Scientist: The target is a transposase from Cyanophyceae: MSEATLSISITELIPMLTAIAERNWEKFKEVEKQFVTKHGVEAWEEFFAFRLKPALDKDSDRWLLIQWCSQGIKSIKTVA

The starting nanobody, numbered sequentially along its chain, is: QLQLVESGGGLVQAGGSMRLSCAASGTDSDYSFGWHRQAPGKQRELVARIAKDITIYDDSVKGRFTISRDNTKNTVYLQMNSLKVEDTAVYYCAAYDPRQGFWFPRAAYWGQGTQVTVSS

This is the structural model for those sequences.
Amino acid sequence: MSEATLSISITELIPMLTAIAERNWEKFKEVEKQFVTKHGVEAWEEFFAFRLKPALDKDSDRWLLIQWCSQGIKSIKTVA
Amino acid sequence: QLQLVESGGGLVQAGGSMRLSCAASGTDSDYSFGWHRQAPGKQRELVARIAKDITIYDDSVKGRFTISRDNTKNTVYLQMNSLKVEDTAVYYCAAYDPRQGFWFPRAAYWGQGTQVTVSS
């Protein structure tokens, strides 16, 4: 992994982790979209696999997957 | 590159059960999977989704349908119980690639579909 890729990972990681910590799905989507717009999909692939995913605790990882999997479903009951 | 092949559809009486299978083959990736359906004259709708141990269902099928994944066979299942005439549709398996970004709402890959017909 190049030093430029490592620097990009550090710079972009904090806003994404912040949005996840806040459980703010809309903010996370915007920051991710900005990342992909700025760096491209291939950079996102490396960043997700080697920087973002390893930095998530179990609860945050689960929360993210729930948001991702809920997209496109018209009617979901809120779980108490 | 991922290929999805559905099987298990057919004719069943209302109140019956059926299991659909979606065999996934291709590149090694951490995809999420979903089952969509399209009834005649209607838009395709997502009814169930799975990633790891997370399962999410549309209210119209919750409690009746169960999505599951067998990682050793790289196969996704949809167990459909208490079937209703309104469940009649072509059912499609879809795969979502997290490397395209979590904000990206569209499936990366689709199967060809399998017909489920529920008669009264």

Colleague: All structures and binding outcomes here are computed, and none has been checked by experiment.

Scientist: What does Lys52Glu + Gly101Arg do for the binder?

Colleague: Predicted affinity is higher, and this becomes the working design. In CDR2, Lys52 forms a salt bridge with target Asp61 but sits near the like-charged target Lys53. Glu52 has neither interaction and still touches target Leu65. In CDR3, Gly101 only grazes the target, whereas Arg101 lies against target Phe48 and Trp68, its backbone hydrogen-bonding to target Trp44. That extra packing may help, but the pose also shifts, and neither mutation is tested alone.

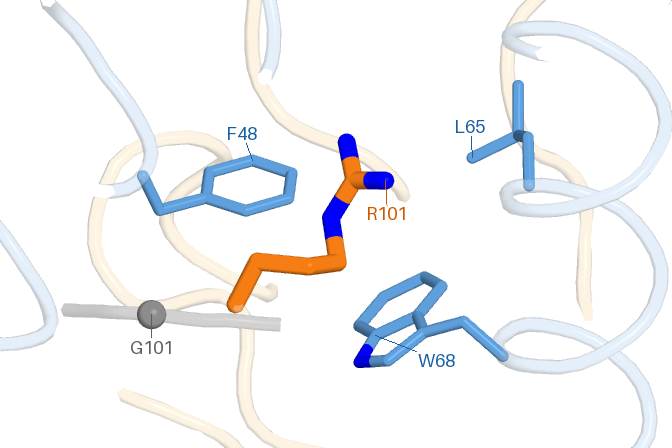
Gly101Arg near target Phe48, Leu65 and Trp68, with the old binder overlaid on the new pose (old side chain gray, new orange, target blue). Here and below, any dashes link polar atoms that lie close in one sampled model; the text counts only contacts that most of the models share.

Scientist: What about Ala51Glu + Ile54Phe + Arg101Met?

Colleague: That candidate is far less likely to bind, by the model, and has no reliable pose. Binder Ala51 and Ile54 normally touch target Leu65, so added charge or bulk might fit that hydrophobic spot poorly.

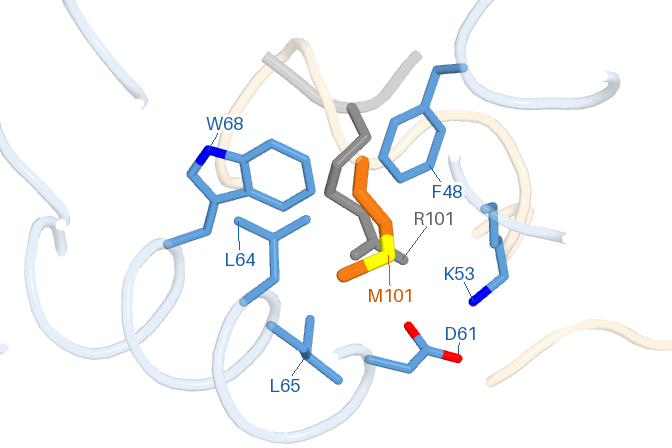
Arg101Met with target Phe48, Leu65 and Trp68.

Scientist: And Gln100Lys + Arg101Gln?

Colleague: The predicted effect is negative. Lys100 touches target Glu45, as the glutamine does. Gln101 still meets target Phe48 and Trp68 but lacks the backbone hydrogen bond to target Trp44, which may account for the decline.

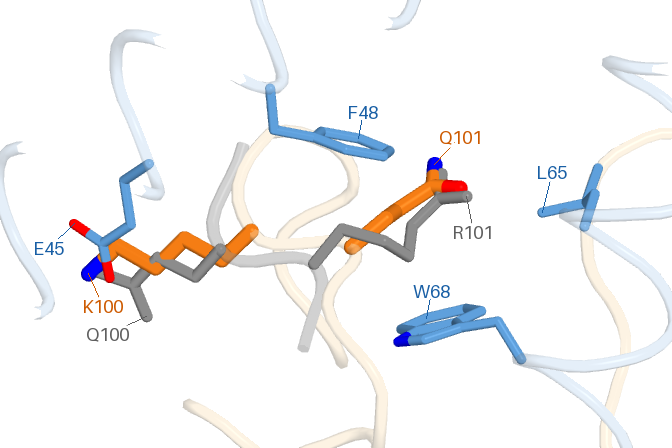
Gln100Lys and Arg101Gln with target Glu45, Phe48 and Trp68.

Scientist: How does Glu52Tyr + Tyr96Arg fare?

Colleague: Predicted affinity is much lower. In the working design, Glu52 rests on target Leu65 and Tyr96 on target Trp68. The candidate cannot be placed with confidence, so its contacts offer no explanation.

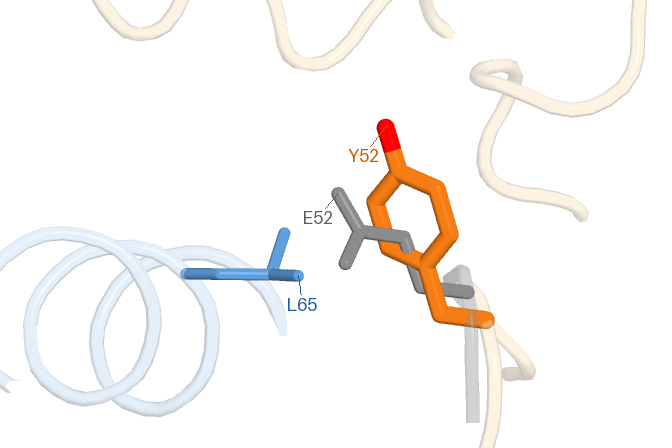
Glu52Tyr beside target Leu65.

Scientist: What happens with Thr55Ala + Ile56Val + Pro98Met?

Colleague: The combination is computed to be favorable, and all three join the working design. Pro98 only brushes target Phe48, while Met98 settles against target Trp68. Flexible, sulfur-bearing methionine suits an aromatic surface, making it a plausible but unproven source of the gain. Val56 keeps the isoleucine's contacts with target Cys69, Ser70 and Ile73, and position 55 has no lasting contact either way.

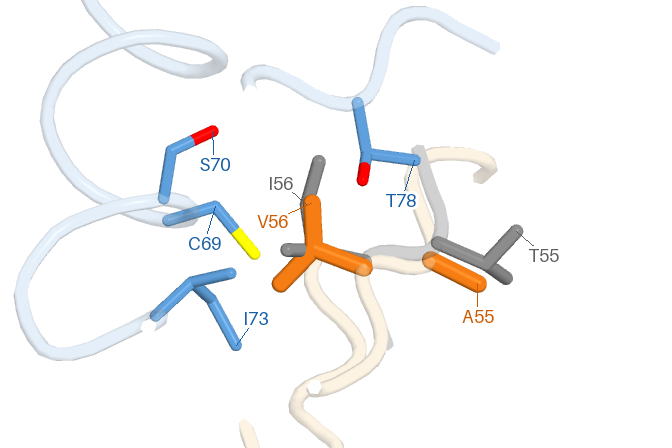
Ile56Val and Thr55Ala with target Cys69, Ser70 and Ile73.

Scientist: And Tyr96Met + Trp103Val, both in CDR3?

Colleague: The predicted effect is strongly negative. Trp103 spans target Trp25, Lys29, Glu32 and Lys33, whereas valine packs against only Trp25 and Lys29. Met96 stays on target Trp68, but binder Arg49 and Pro105 come away from it. Losing either aromatic side chain could be costly.

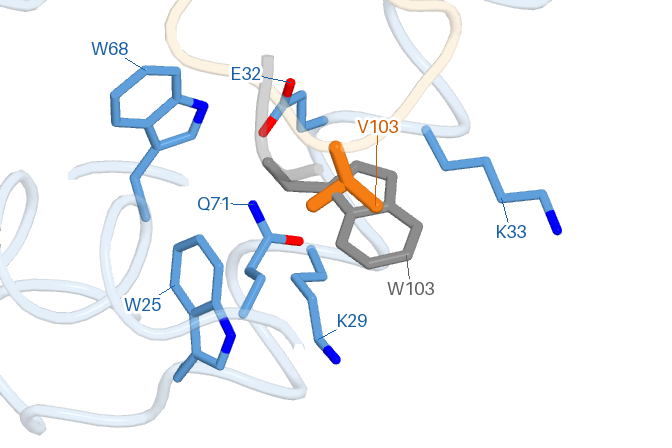
Trp103Val with target Trp25, Lys29, Glu32 and Lys33.

Scientist: What comes of Ser32Ile + Ile54Trp + Phe102Val?

Colleague: By the model, binding is much less likely, and no dependable pose emerges. Ser32, in CDR1, touches target Trp68, and Ile54 nestles against the same target helix, so larger residues might crowd it. Valine might also miss Phe102's contacts with target Val41 and Trp44.

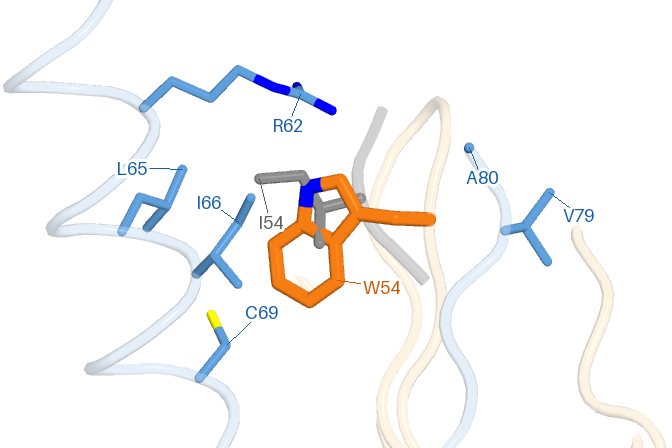
Ile54Trp with target Arg62, Leu65, Ile66 and Cys69.

Scientist: How about Ser32Val + Arg101Leu + Pro105Ser?

Colleague: It is computed to be highly unfavorable. Val32 still touches target Trp68. Leu101 makes a backbone hydrogen bond to that tryptophan, but gives up arginine's aromatic packing and its bond to target Trp44. Ser105 loses proline's hold on target Trp68 and Gln71. CDR3 seems to cover this patch less well.

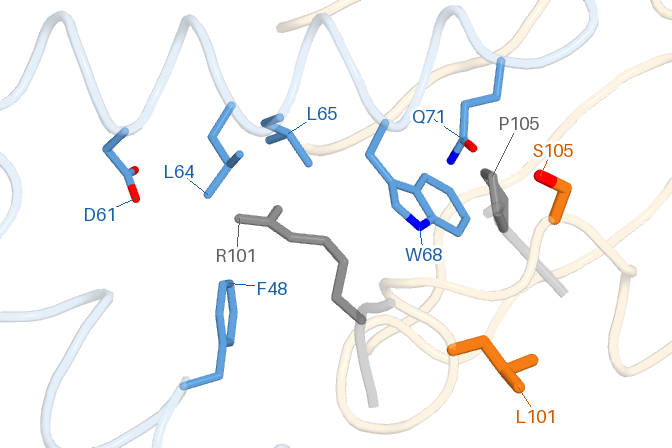
Arg101Leu and Pro105Ser with target Phe48, Trp68 and Gln71.

Scientist: What does Ser32Ala + Trp103Phe give?

Colleague: Predicted affinity is lower. Ala32 remains against target Trp68. Phe103 holds on to target Glu32 but loses target Trp25, Lys29 and Lys33, suggesting that the smaller ring covers too little. Binder Arg101 also loses its bond to target Trp44.

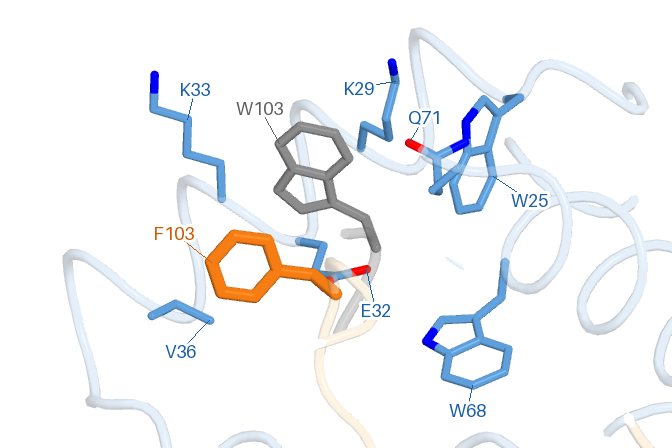
Trp103Phe with target Trp25, Lys29, Glu32 and Lys33.

Scientist: And Arg49Ser + Asp53Leu + Tyr57Arg, in CDR2?

Colleague: There is a large negative predicted effect. Arg49 lies against target Trp68 and Cys69 and hydrogen-bonds to the target backbone at Cys69 and Gln71. The shorter serine retains only the Cys69 bond. Uncharged Leu53 forfeits the salt bridge to target Arg62, and position 57 stays marginal. The losses at 49 and 53 are the likelier causes.

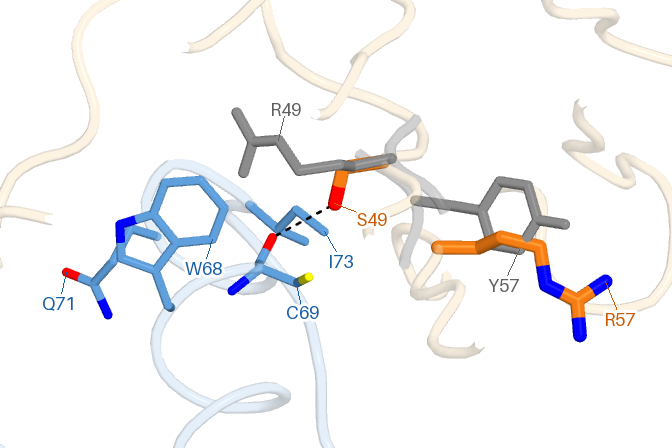
Arg49Ser and Tyr57Arg with target Trp68, Cys69, Gln71 and Ile73.

Scientist: Where does Arg49Ile + Val56Thr + Arg99Tyr land?

Colleague: Far lower in predicted affinity, with an uncertain pose. Isoleucine cannot supply Arg49's side-chain hydrogen bonds, and threonine adds polarity where Val56 meets target Ile73, so either might hurt. Binder Arg99 hardly reaches target Glu45 to begin with.

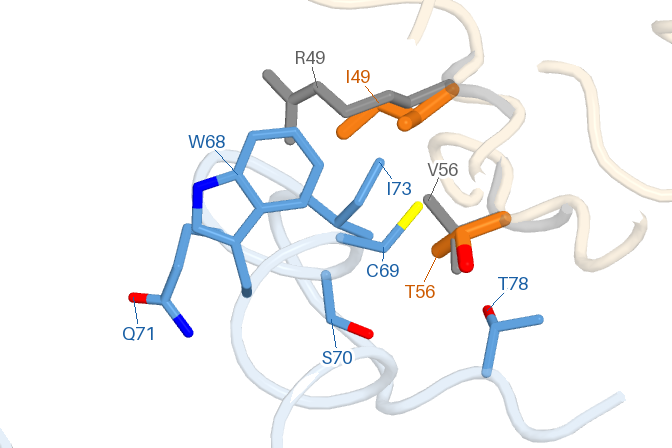
Arg49Ile and Val56Thr, overlaid on the earlier design's pose, with target Trp68, Cys69, Gln71 and Ile73.

Scientist: What about Ile54Val + Arg101Met + Trp103His?

Colleague: The model makes this candidate much less likely to bind. Val54 no longer reaches target Arg62, and Met101 keeps the aromatic packing without the bond to target Trp44. Binder Glu52 also ends up near the like-charged target Asp61. His103 retains tryptophan's partners and adds a hydrogen bond to target Glu32, so the cause is hard to assign.

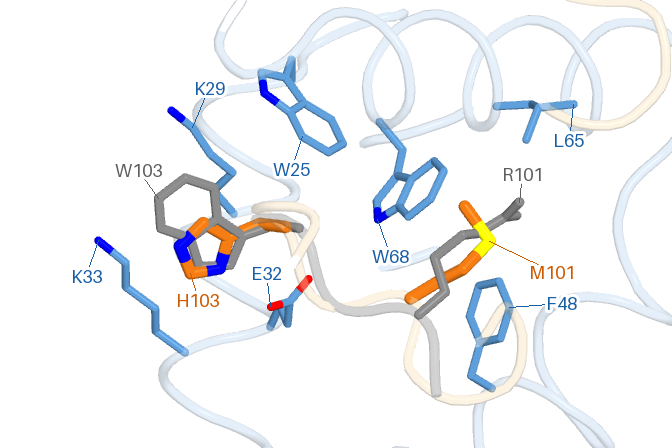
Trp103His and Arg101Met with target Trp25, Glu32, Phe48 and Trp68.

Scientist: And Met98Leu + Trp103Phe?

Colleague: This pair is computed to be very unfavorable. Leu98 still touches target Trp68. Phe103 keeps its backbone hydrogen bond but stops packing against target Trp25 and Glu32. Again phenylalanine appears too small for the site, although leucine may contribute to the drop.

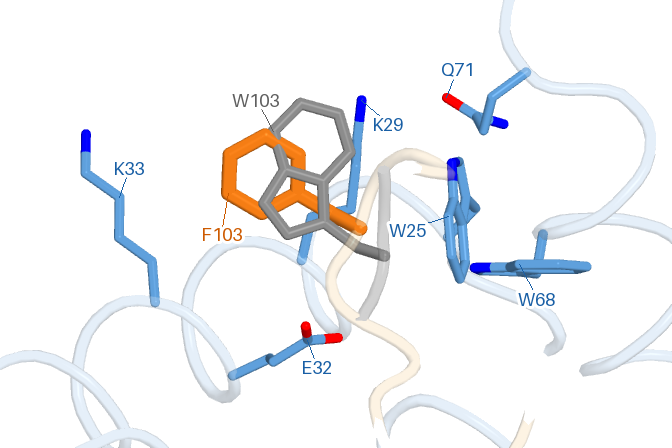
Trp103Phe beside target Trp25, Lys29, Glu32 and Lys33.

Scientist: What does Ile54Leu + Phe102Gly do?

Colleague: It lowers predicted affinity. Leucine matches isoleucine in size but branches differently, and Leu54 keeps target Ile66 and Cys69 while losing target Arg62 and Leu65. Gly102 preserves the backbone hydrogen bond to target Trp68 but has no side chain to set against target Val41 and Trp44. Either loss of packing could explain the decline.

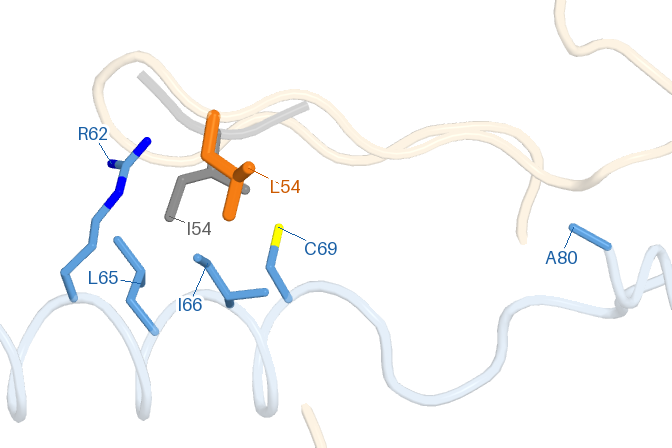
Ile54Leu with target Arg62, Leu65, Ile66 and Cys69.

Scientist: How does Asp28Ile + Gln100Lys fare?

Colleague: The predicted effect is positive, and both enter the working design. Position 28, in CDR1, has no stable target contact before or after. Lys100 stays against target Glu45, where its positive charge may help, though no salt bridge appears. Elsewhere, binder Ala51 gains contact with target Trp68 and Cys69, and binder Phe102 with target Glu45. Neither mutation can take sole credit, but the result hints that Arg101Gln is the liability in the earlier pairing with Lys100.

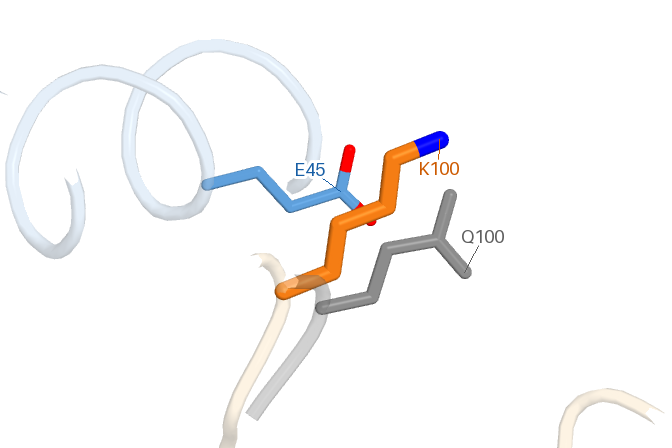
Gln100Lys beside target Glu45.

Scientist: And Arg49Thr + Lys100Tyr?

Colleague: Binding becomes far less likely, by the model. Thr49 touches only target Cys69, losing target Trp68 and both hydrogen bonds to the target backbone, probably for lack of reach. Tyr100 still meets target Glu45 but offers no complementary charge. New contacts from binder Val56 and Asp58 apparently do not compensate.

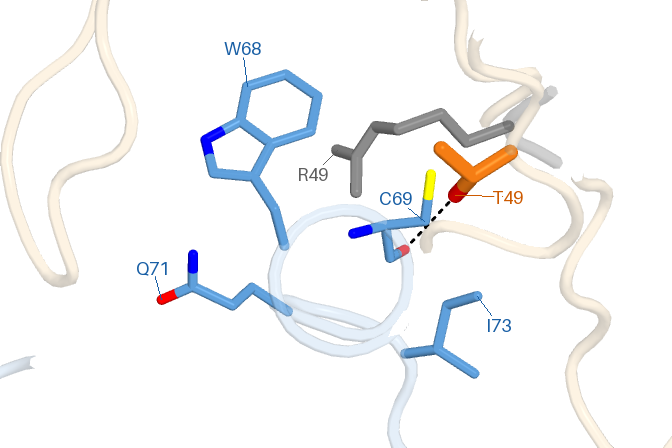
Arg49Thr with target Trp68, Cys69, Gln71 and Ile73.

Scientist: What about Asp53Glu + Val56Tyr + Trp103His?

Colleague: Predicted affinity is much lower. Glu53 keeps the salt bridge to target Arg62, and Tyr56 has the same partners as valine. His103 loses target Lys33 while gaining a hydrogen bond to target Glu32. These modest differences do not explain so large a drop.

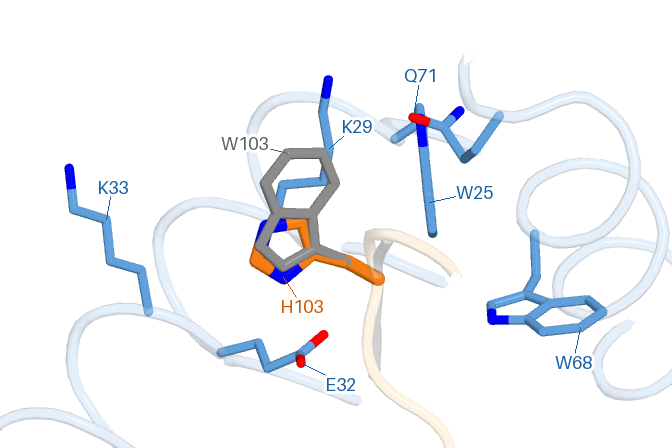
Trp103His with target Trp25, Lys29, Glu32 and Lys33.

Scientist: Which design comes out best overall?

Colleague: The working design carrying Asp28Ile + Lys52Glu + Thr55Ala + Ile56Val + Pro98Met + Gln100Lys + Gly101Arg. Its predicted affinity is far higher than the starting nanobody's, and its interface is modelled with confidence. Its sequence is: QLQLVESGGGLVQAGGSMRLSCAASGTISDYSFGWHRQAPGKQRELVARIAEDIAVYDDSVKGRFTISRDNTKNTVYLQMNSLKVEDTAVYYCAAYDMRKRFWFPRAAYWGQGTQVTVSS

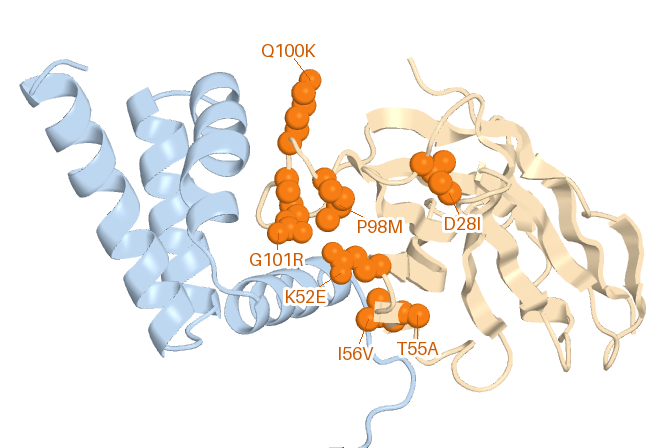
The whole final complex, target pale blue and binder pale orange, with side chains that differ from the start as orange spheres.

Scientist: So what does this target want from a binder?

Colleague: The predictions favor surrounding target Trp68, here with binder Ser32, Arg49, Ala51, Tyr96, Met98, Arg101 and Pro105. In CDR3, they favor arginine at 101 across target Phe48 and Trp68, an aromatic ring at 102 against target Val41 and Trp44, and a broad tryptophan at 103 along the helix bearing target Trp25 and Glu32. Lysine at 100 may suit target Glu45.

In CDR2, they favor a long hydrogen-bond donor, arginine, at 49, an acidic residue at 53 facing target Arg62, and compact hydrophobic side chains at 51, 54 and 56.

They argue against replacing binder Arg49, Ile54, Arg101 or Trp103, since every candidate that does so fares worse, even with a similar residue. Because the mutations always come in groups, each single-position preference remains an inference.